Side-chain changes in a minibinder against a metal-sulfur cluster assembly factor

The target, a metal-sulfur cluster assembly factor, has the sequence: MTKRLWAALSEVQDPEMPVNLVDLGVIYAITEEDGVVAVDLTFTAMGCPASDFILDDVRERLLREPGVNEVRVNVVWDPPWTAARMTQAGRDALEAWGLAV

The 93-residue minibinder starts as: SSPAELLLLLHMFMIRIMALEDEEEQEEMIEEAAELLGGEVTADDLRRLLREFEEEGIRVSLDDRNEYYENLDRMREIEVRFIEAKREAEKAQ

The predicted pose of the binder on its target:
Amino acid sequence: MTKRLWAALSEVQDPEMPVNLVDLGVIYAITEEDGVVAVDLTFTAMGCPASDFILDDVRERLLREPGVNEVRVNVVWDPPWTAARMTQAGRDALEAWGLAV
Amino acid sequence: SSPAELLLLLHMFMIRIMALEDEEEQEEMIEEAAELLGGEVTADDLRRLLREFEEEGIRVSLDDRNEYYENLDRMREIEVRFIEAKREAEKAQ
């Protein structure tokens, strides 16, 4: 179980929206073996100009976790991201964002 | 269709439009974005937003990470007010 690593990535915010990467549904998989963490992540259909910020933030956050010695981030495009991948918490954050005016 | 979905799409389009340096490329993306936004936000609306961002001195640049996030937040605030004003005007009809 990589539950702690998923919780760590829920602390990483998307640079465009007030939604963390886990709730946005762009983290497809996290695996760990012998201190090497592999992350499969994607981007939304429109792409993000600051994609390198996201990759750096993921690496930095996971490397702070005890027992993590190396992080490998694999950008994947299959299946394509859709809004259906957002958690209810992510959708609630977007609704609150739109209502905060 | 929801206010949050409209704001999300609008914000994502405006970030990408603002990141382009070439005015002809910006105009092409404005036309495409207006089609995808389904008529509630028009190409003229997007041009007005672009002008407002420029007048406010807002830039989308990857040179300074903190500036990038600050400018995106400023764009969101203006976009939210824009959507609210547009919907208020439509209800007054």
């Amino acid at each position: 179980m990589t539950k702690r690593l998923w919780a760590a990535l829920s602390e990483v915010q998307d640079p465009e929206m007030p939604v963390n990467l886990v709730d946005l549904g762009v983290i497809y998989a996290i695996t760990e073996e012998d201190g090497v963490v592999a992350v499969d992540l994607t981007f939304t259909a429109m792409g993000c100009p600051a994609s390198d910020f996201i990759l750096d933030d993921v690496r930095e956050r996971l490397l702070r976790e005890p027992g993590v010695n190396e992080v490998r981030v694999n950008v994947v495009w299959d299946p394509p991201w859709t809004a259906a991948r957002m958690t209810q918490a992510g959708r609630d954050a977007l609704e609150a964002w739109g209502l905060a005016v | 269709s929801s206010p949050a979905e409209l704001l999300l799409l609008l914000h994502m389009f405006m970030i990408r439009i603002m990141a382009l340096e070439d005015e002809e490329e910006q105009e092409e993306m404005i036309e495409e974005a207006a089609e995808l936004l389904g008529g509630e936000v028009t190409a003229d609306d997007l041009r007005r937003l672009l002008r407002e961002f420029e007048e406010e001195g807002i830039r989308v640049s990857l040179d300074d990470r903190n500036e990038y996030y600050e400018n995106l937040d400023r764009m969101r605030e203006i976009e939210v007010r824009f959507i609210e004003a547009k919907r208020e005007a439509e209800k007054a009809q």

The site comprises target loops around P15–M17 and T44–A50, with neighbouring helical residues including F53, D57, L94 and W97. The binder meets it with helix 1, helix 4 and the loop carrying its residue 62. All structures and effects on binding are computed estimates, not measurements. Each mutant is made from, and compared with, the baseline, the best design so far, and only improvements are carried forward. Residues below are the binder's unless assigned to the target.

R16->Y/L62->G makes predicted binding weaker. In helix 1, R16 forms a salt bridge with target E16 and hydrogen bonds to the target backbone at M46 and G47, while L62 rests against target P49, A50 and F53. The mutant cannot be placed reliably. Losing arginine's charge plausibly hurts, although the two changes are not separated here.

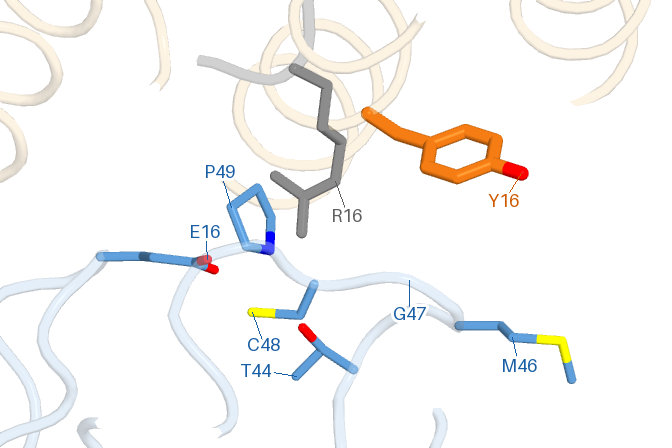
R16->Y beside target E16, M46, G47 and P49, with the old side chain gray, the new one orange and target residues blue. Dashes in these pictures mark polar contacts in a single prediction; the text goes by what most predictions agree on, which may be fewer bonds.

Following L62->G/L72->V, the binder is predicted to hold the target about as tightly as the baseline, which stays. G62 only grazes target P49 and F53, and V72, in helix 4, loosens leucine's contact with target E16. New contacts elsewhere, including A19 against target P49, may compensate.

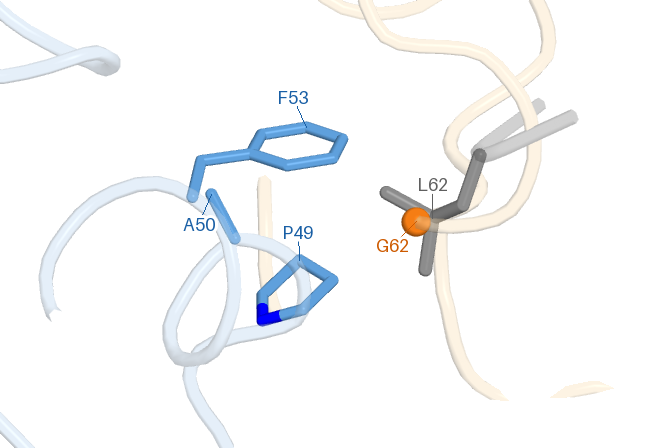
L62->G beside target P49, A50 and F53.

One would expect the M12->I/R76->H mutant to bind more tightly, and it becomes the baseline. In helix 1, M12 lies against target T44 and M46, whereas the branched isoleucine meets target E16 and M17. In helix 4, H76 preserves arginine's packing and backbone hydrogen bond with target W97. Y68 also gains a hydrogen bond to the backbone of target P15. Neither change can be credited alone.

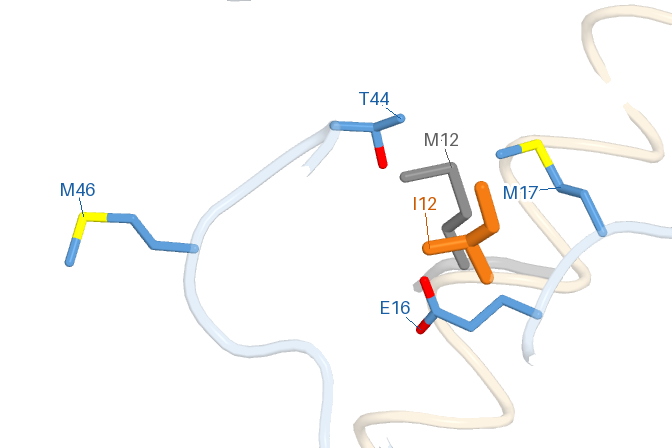
M12->I among target E16, M17, T44 and M46.

The binder carrying A4->G/R65->A shows a large predicted loss of affinity. In the baseline, A4 in helix 1 touches target E95, and R65 in helix 4 lies against target F53 while pairing with target D57. No dependable arrangement emerges for the mutant. Alanine cannot make that salt bridge and glycine tends to destabilise helices, so either could contribute.

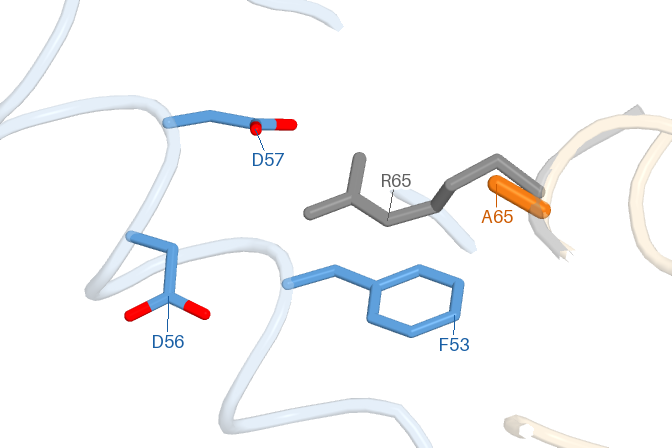
R65->A near target F53 and D57, with the mutant laid onto the earlier pose.

With L7->E/Y69->Q, computed affinity is diminished. L7 in helix 1 contacts target W97 and G98, and Y69 in helix 4 covers target P15. Their polar replacements scarcely reach the target, and the hydrogen bonds from Y68 and H76 to its backbone disappear. These largely nonpolar patches probably prefer nonpolar partners.

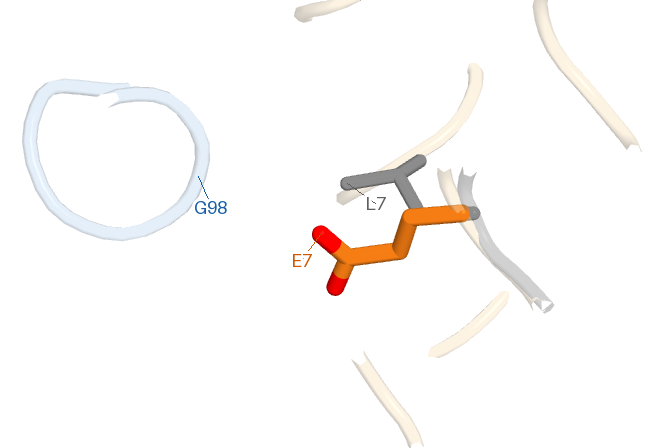
L7->E near target G98, with the old binder laid onto the new pose.

For the L62->S mutant, predicted affinity falls sharply. Leucine sits against target P49 and A50, and with serine the binding mode becomes uncertain. Lost packing is an incomplete explanation, since glycine is tolerated here alongside L72->V.

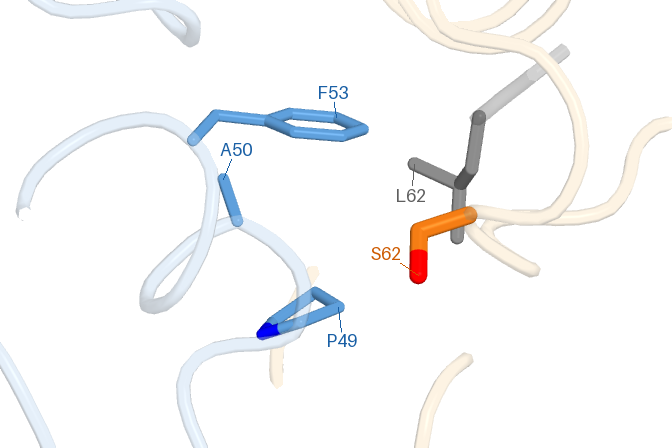
L62->S beside target P49, A50 and F53.

Y68->F/L72->V makes modelled binding stronger, and both helix 4 changes are kept. F68 gives up tyrosine's hydrogen bond but keeps its ring against target P15, A50 and F53, suggesting that the ring matters more than the hydroxyl. V72 settles against target E16, which leucine only brushes in the baseline. Elsewhere I12 gains target T44 and V60 gains target P49, while L62 leaves target A50.

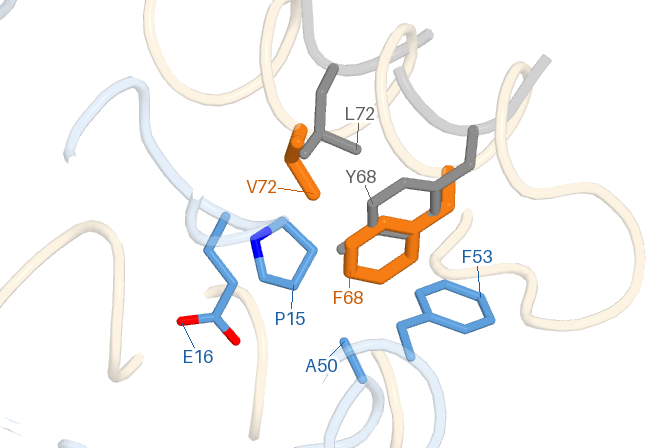
Y68->F/L72->V with target P15, E16, A50 and F53.

Following H11->Q/H76->R, the binder is expected to bind less tightly. Q11, in helix 1, retains the hydrogen bond to the backbone of target E16 but exchanges target W97 for target M17. R76 touches target P18 and W97 without histidine's backbone hydrogen bond. A looser hold on the tryptophan from both positions may explain the loss.

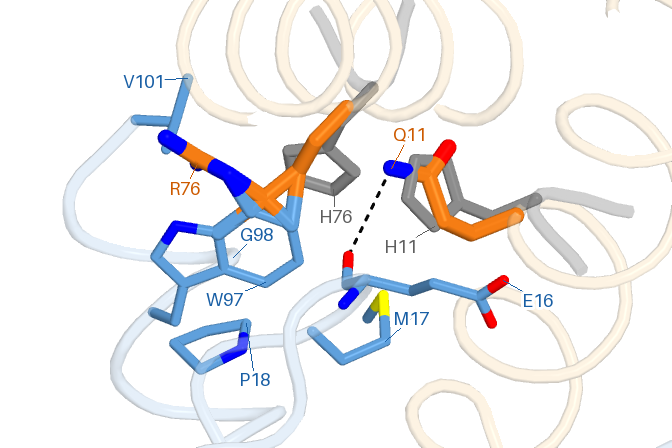
H11->Q/H76->R with target E16, M17, P18 and W97.

One would expect the L8->R/L62->D mutant to bind far more weakly. L8, in helix 1, occupies a hydrophobic patch of target M17, M86 and L94, and L62 meets target P49 and F53. The mutant has no trustworthy placement, but burying charges against such surfaces is probably costly.

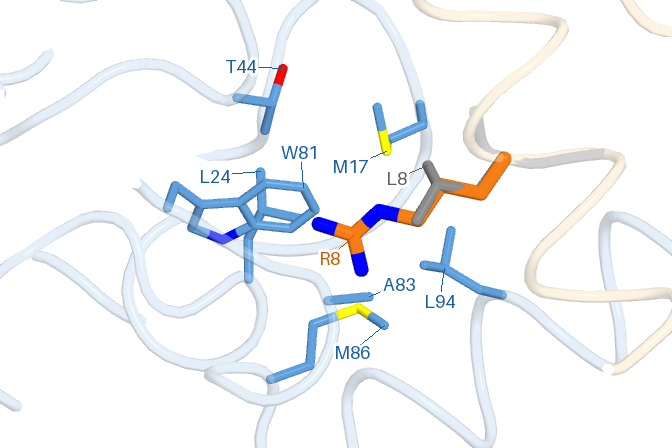
L8->R near target M17, M86 and L94, with the mutant laid onto the earlier pose.

The binder carrying E5->R/H76->R shows a large loss of computed affinity. E5, in helix 1, contacts target A83, whereas R5 only skims target L99. R76 again touches target W97 without the hydrogen bond. The binder shifts, taking L8 away from target M86 and L94, and new polar contacts with target D57 and E60 apparently fail to compensate.

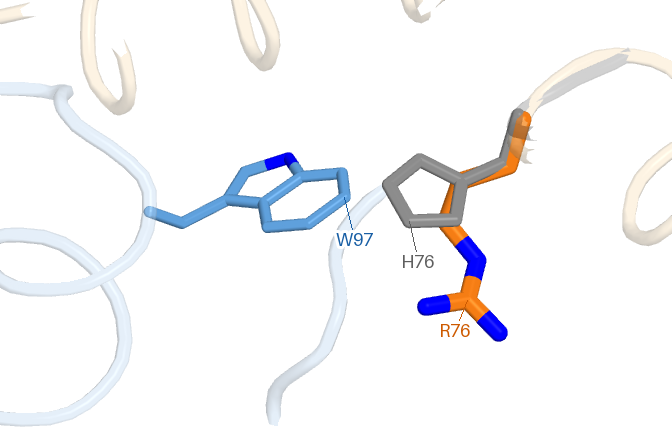
H76->R beside target W97, with the old binder laid onto the new pose.

With A4->H, predicted affinity is diminished versus the baseline. Both side chains touch target E95, so the contacts do not explain the result.

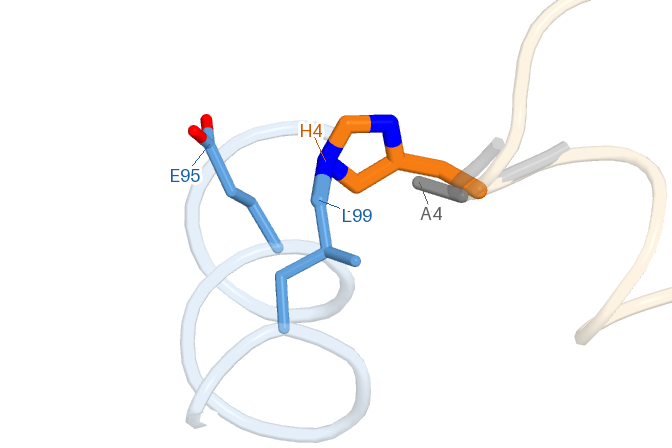
A4->H near target E95 and L99.

For the A4->Y/L62->F mutant, modelled affinity falls steeply. Aromatic rings replace the alanine beside target E95 and the leucine beside target P49 and F53, and the complex is no longer well defined. Crowding at position 4 would agree with the histidine result, but F62 may also contribute.

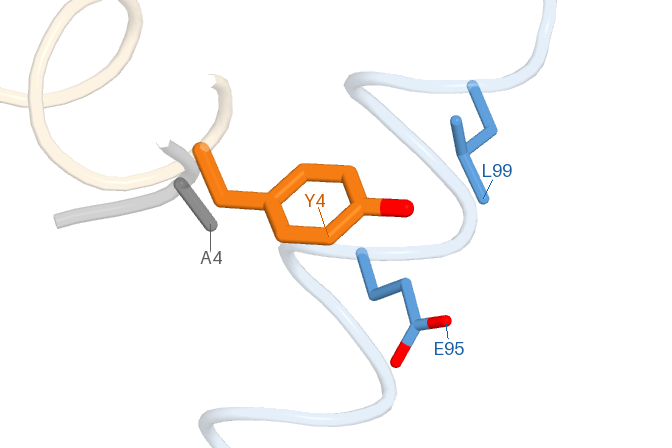
A4->Y near target E95 and L99.

E5->P/L8->K makes predicted binding much weaker. The original residues contact target A83 and the hydrophobic patch around target M17, respectively, and the mutant's contacts cannot be assigned reliably. Proline may disturb helix 1, while lysine, like arginine before it, brings a charge to a nonpolar site.

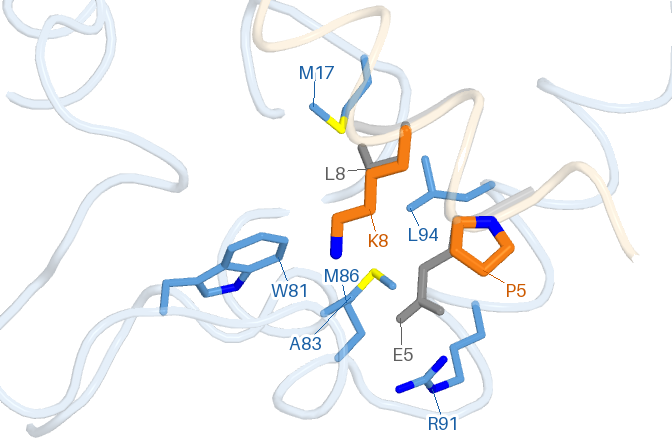
E5->P/L8->K near target M17, A83, M86 and L94, with the mutant laid onto the earlier pose.

Following L62->S, made on the present baseline, the binder is predicted to bind more tightly, and the change is kept. Serine retains target F53 and releases target P49, while R16 gains hydrogen bonds to the target backbone at A45 and M46. The same change is strongly unfavourable before Y68->F/L72->V, so its effect depends on that pair. Perhaps, with V60 now against target P49, leucine is dispensable and a smaller residue lets R16 seat better.

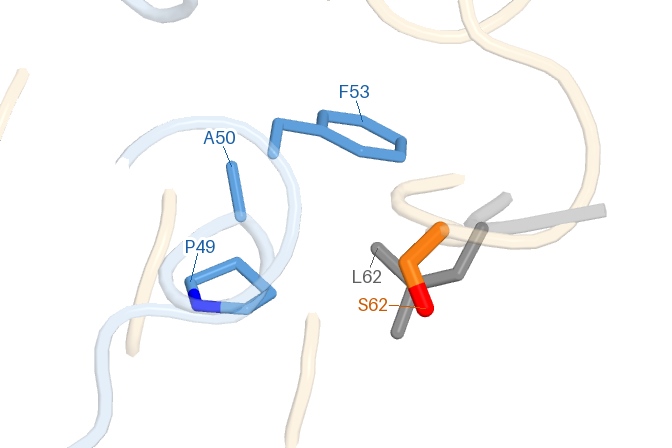
L62->S with target P49, A50 and F53.

One would expect the N66->K/Y69->M mutant to bind more tightly, and both helix 4 changes enter the baseline. Position 66 makes no persistent contact before or after, and methionine replaces tyrosine against target P15. Its flexible, nonpolar chain should suit a proline ring, but the contacts reveal neither the cause of the gain nor which change supplies it.

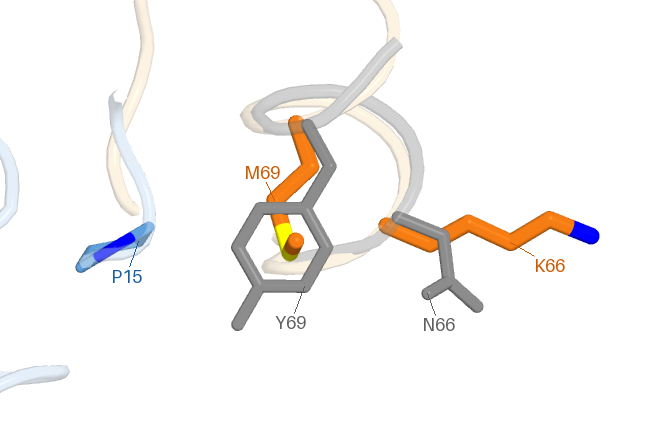
N66->K/Y69->M with target P15.

The binder carrying S62->L shows a predicted loss of affinity. Leucine presses on target P49, which serine now hardly reaches, and R16 also gains that contact, but V60 and F68 both lose it. The larger residue seems to compete with its neighbours for the same proline.

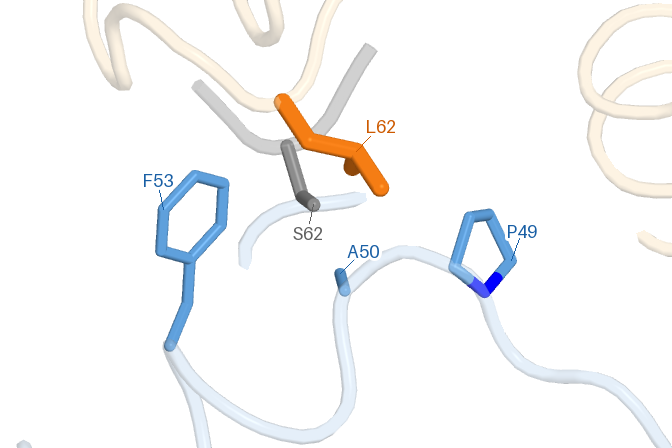
S62->L beside target P49, A50 and F53.

With I12->T, expected affinity is diminished. Isoleucine spans target M17, T44 and W81, whereas threonine keeps only target T44, to which R16 loses its hydrogen bond. Threonine is similarly branched but probably too small and polar to fill this space.

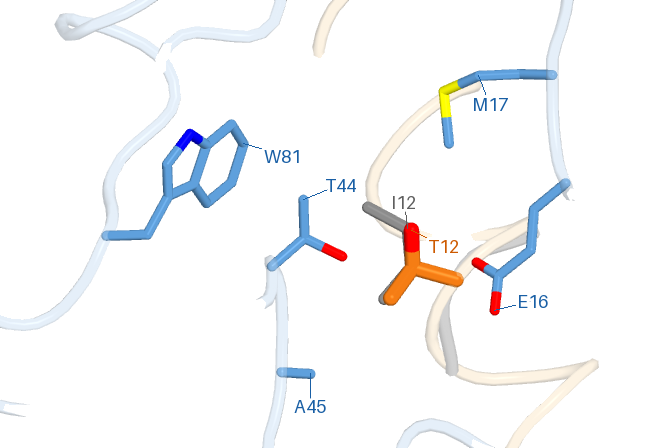
I12->T among target M17, T44 and W81.

For the R16->K/A19->V mutant, predicted affinity falls sharply. Lysine keeps contact with target A45 and the hydrogen bond to the backbone of target M46, but loses the salt bridge to target E16 and the hydrogen bonds to target T44 and A45. V19, also in helix 1, stays against target P49, while V60 leaves it. A single amine probably cannot replace arginine's broad guanidinium group, although valine may share the blame.

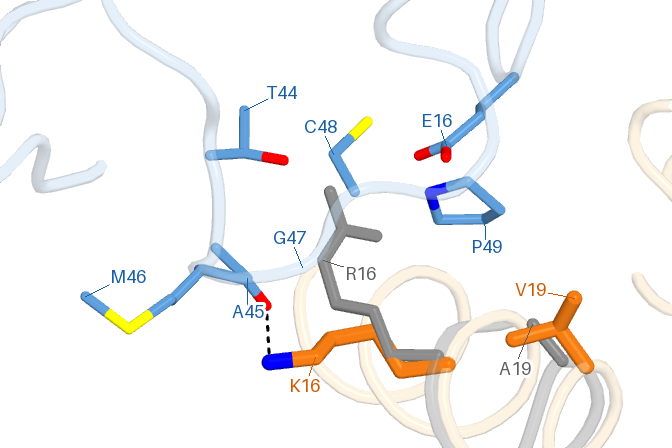
R16->K/A19->V with target E16 and the target loop from T44 to P49.

The best design combines M12->I/L62->S/N66->K/Y68->F/Y69->M/L72->V/R76->H. It has a confidently modelled interface and is predicted to bind far better than the starting design.

Its sequence is: SSPAELLLLLHIFMIRIMALEDEEEQEEMIEEAAELLGGEVTADDLRRLLREFEEEGIRVSSDDRKEFMENVDRMHEIEVRFIEAKREAEKAQ

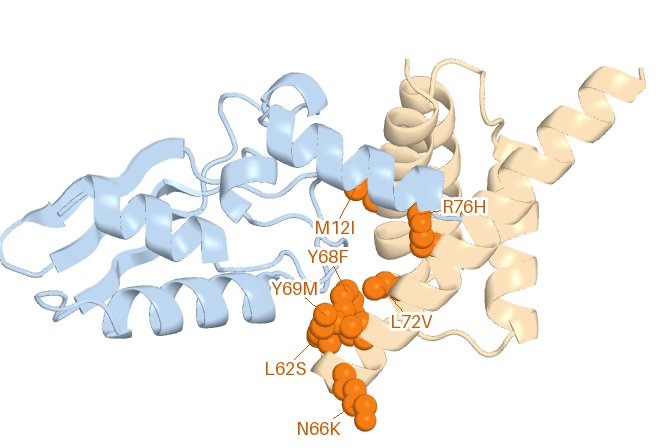
The final complex, with the target pale blue, the binder pale orange and side chains that differ from the start as orange spheres.

The predictions favour a polar anchor surrounded by nonpolar packing. Arginine at 16 links target E16 to the target loop at T44–C48. Leucine at 8 and isoleucine at 12 cover the surface around target M17, and histidines at 11 and 76 hold target W97. Phenylalanine at 68, methionine at 69 and valine at 72 together cover target P15 and E16, with F68 also reaching target P49, A50 and F53, while arginine at 65 pairs with target D57. Serine is preferred at 62 only once F68 and V72 are present. The predictions argue against bulk at 4 and a smaller polar residue at 12 and, less directly because the changes come in pairs, against charge at 7 or 8 and replacing either R16 or R65.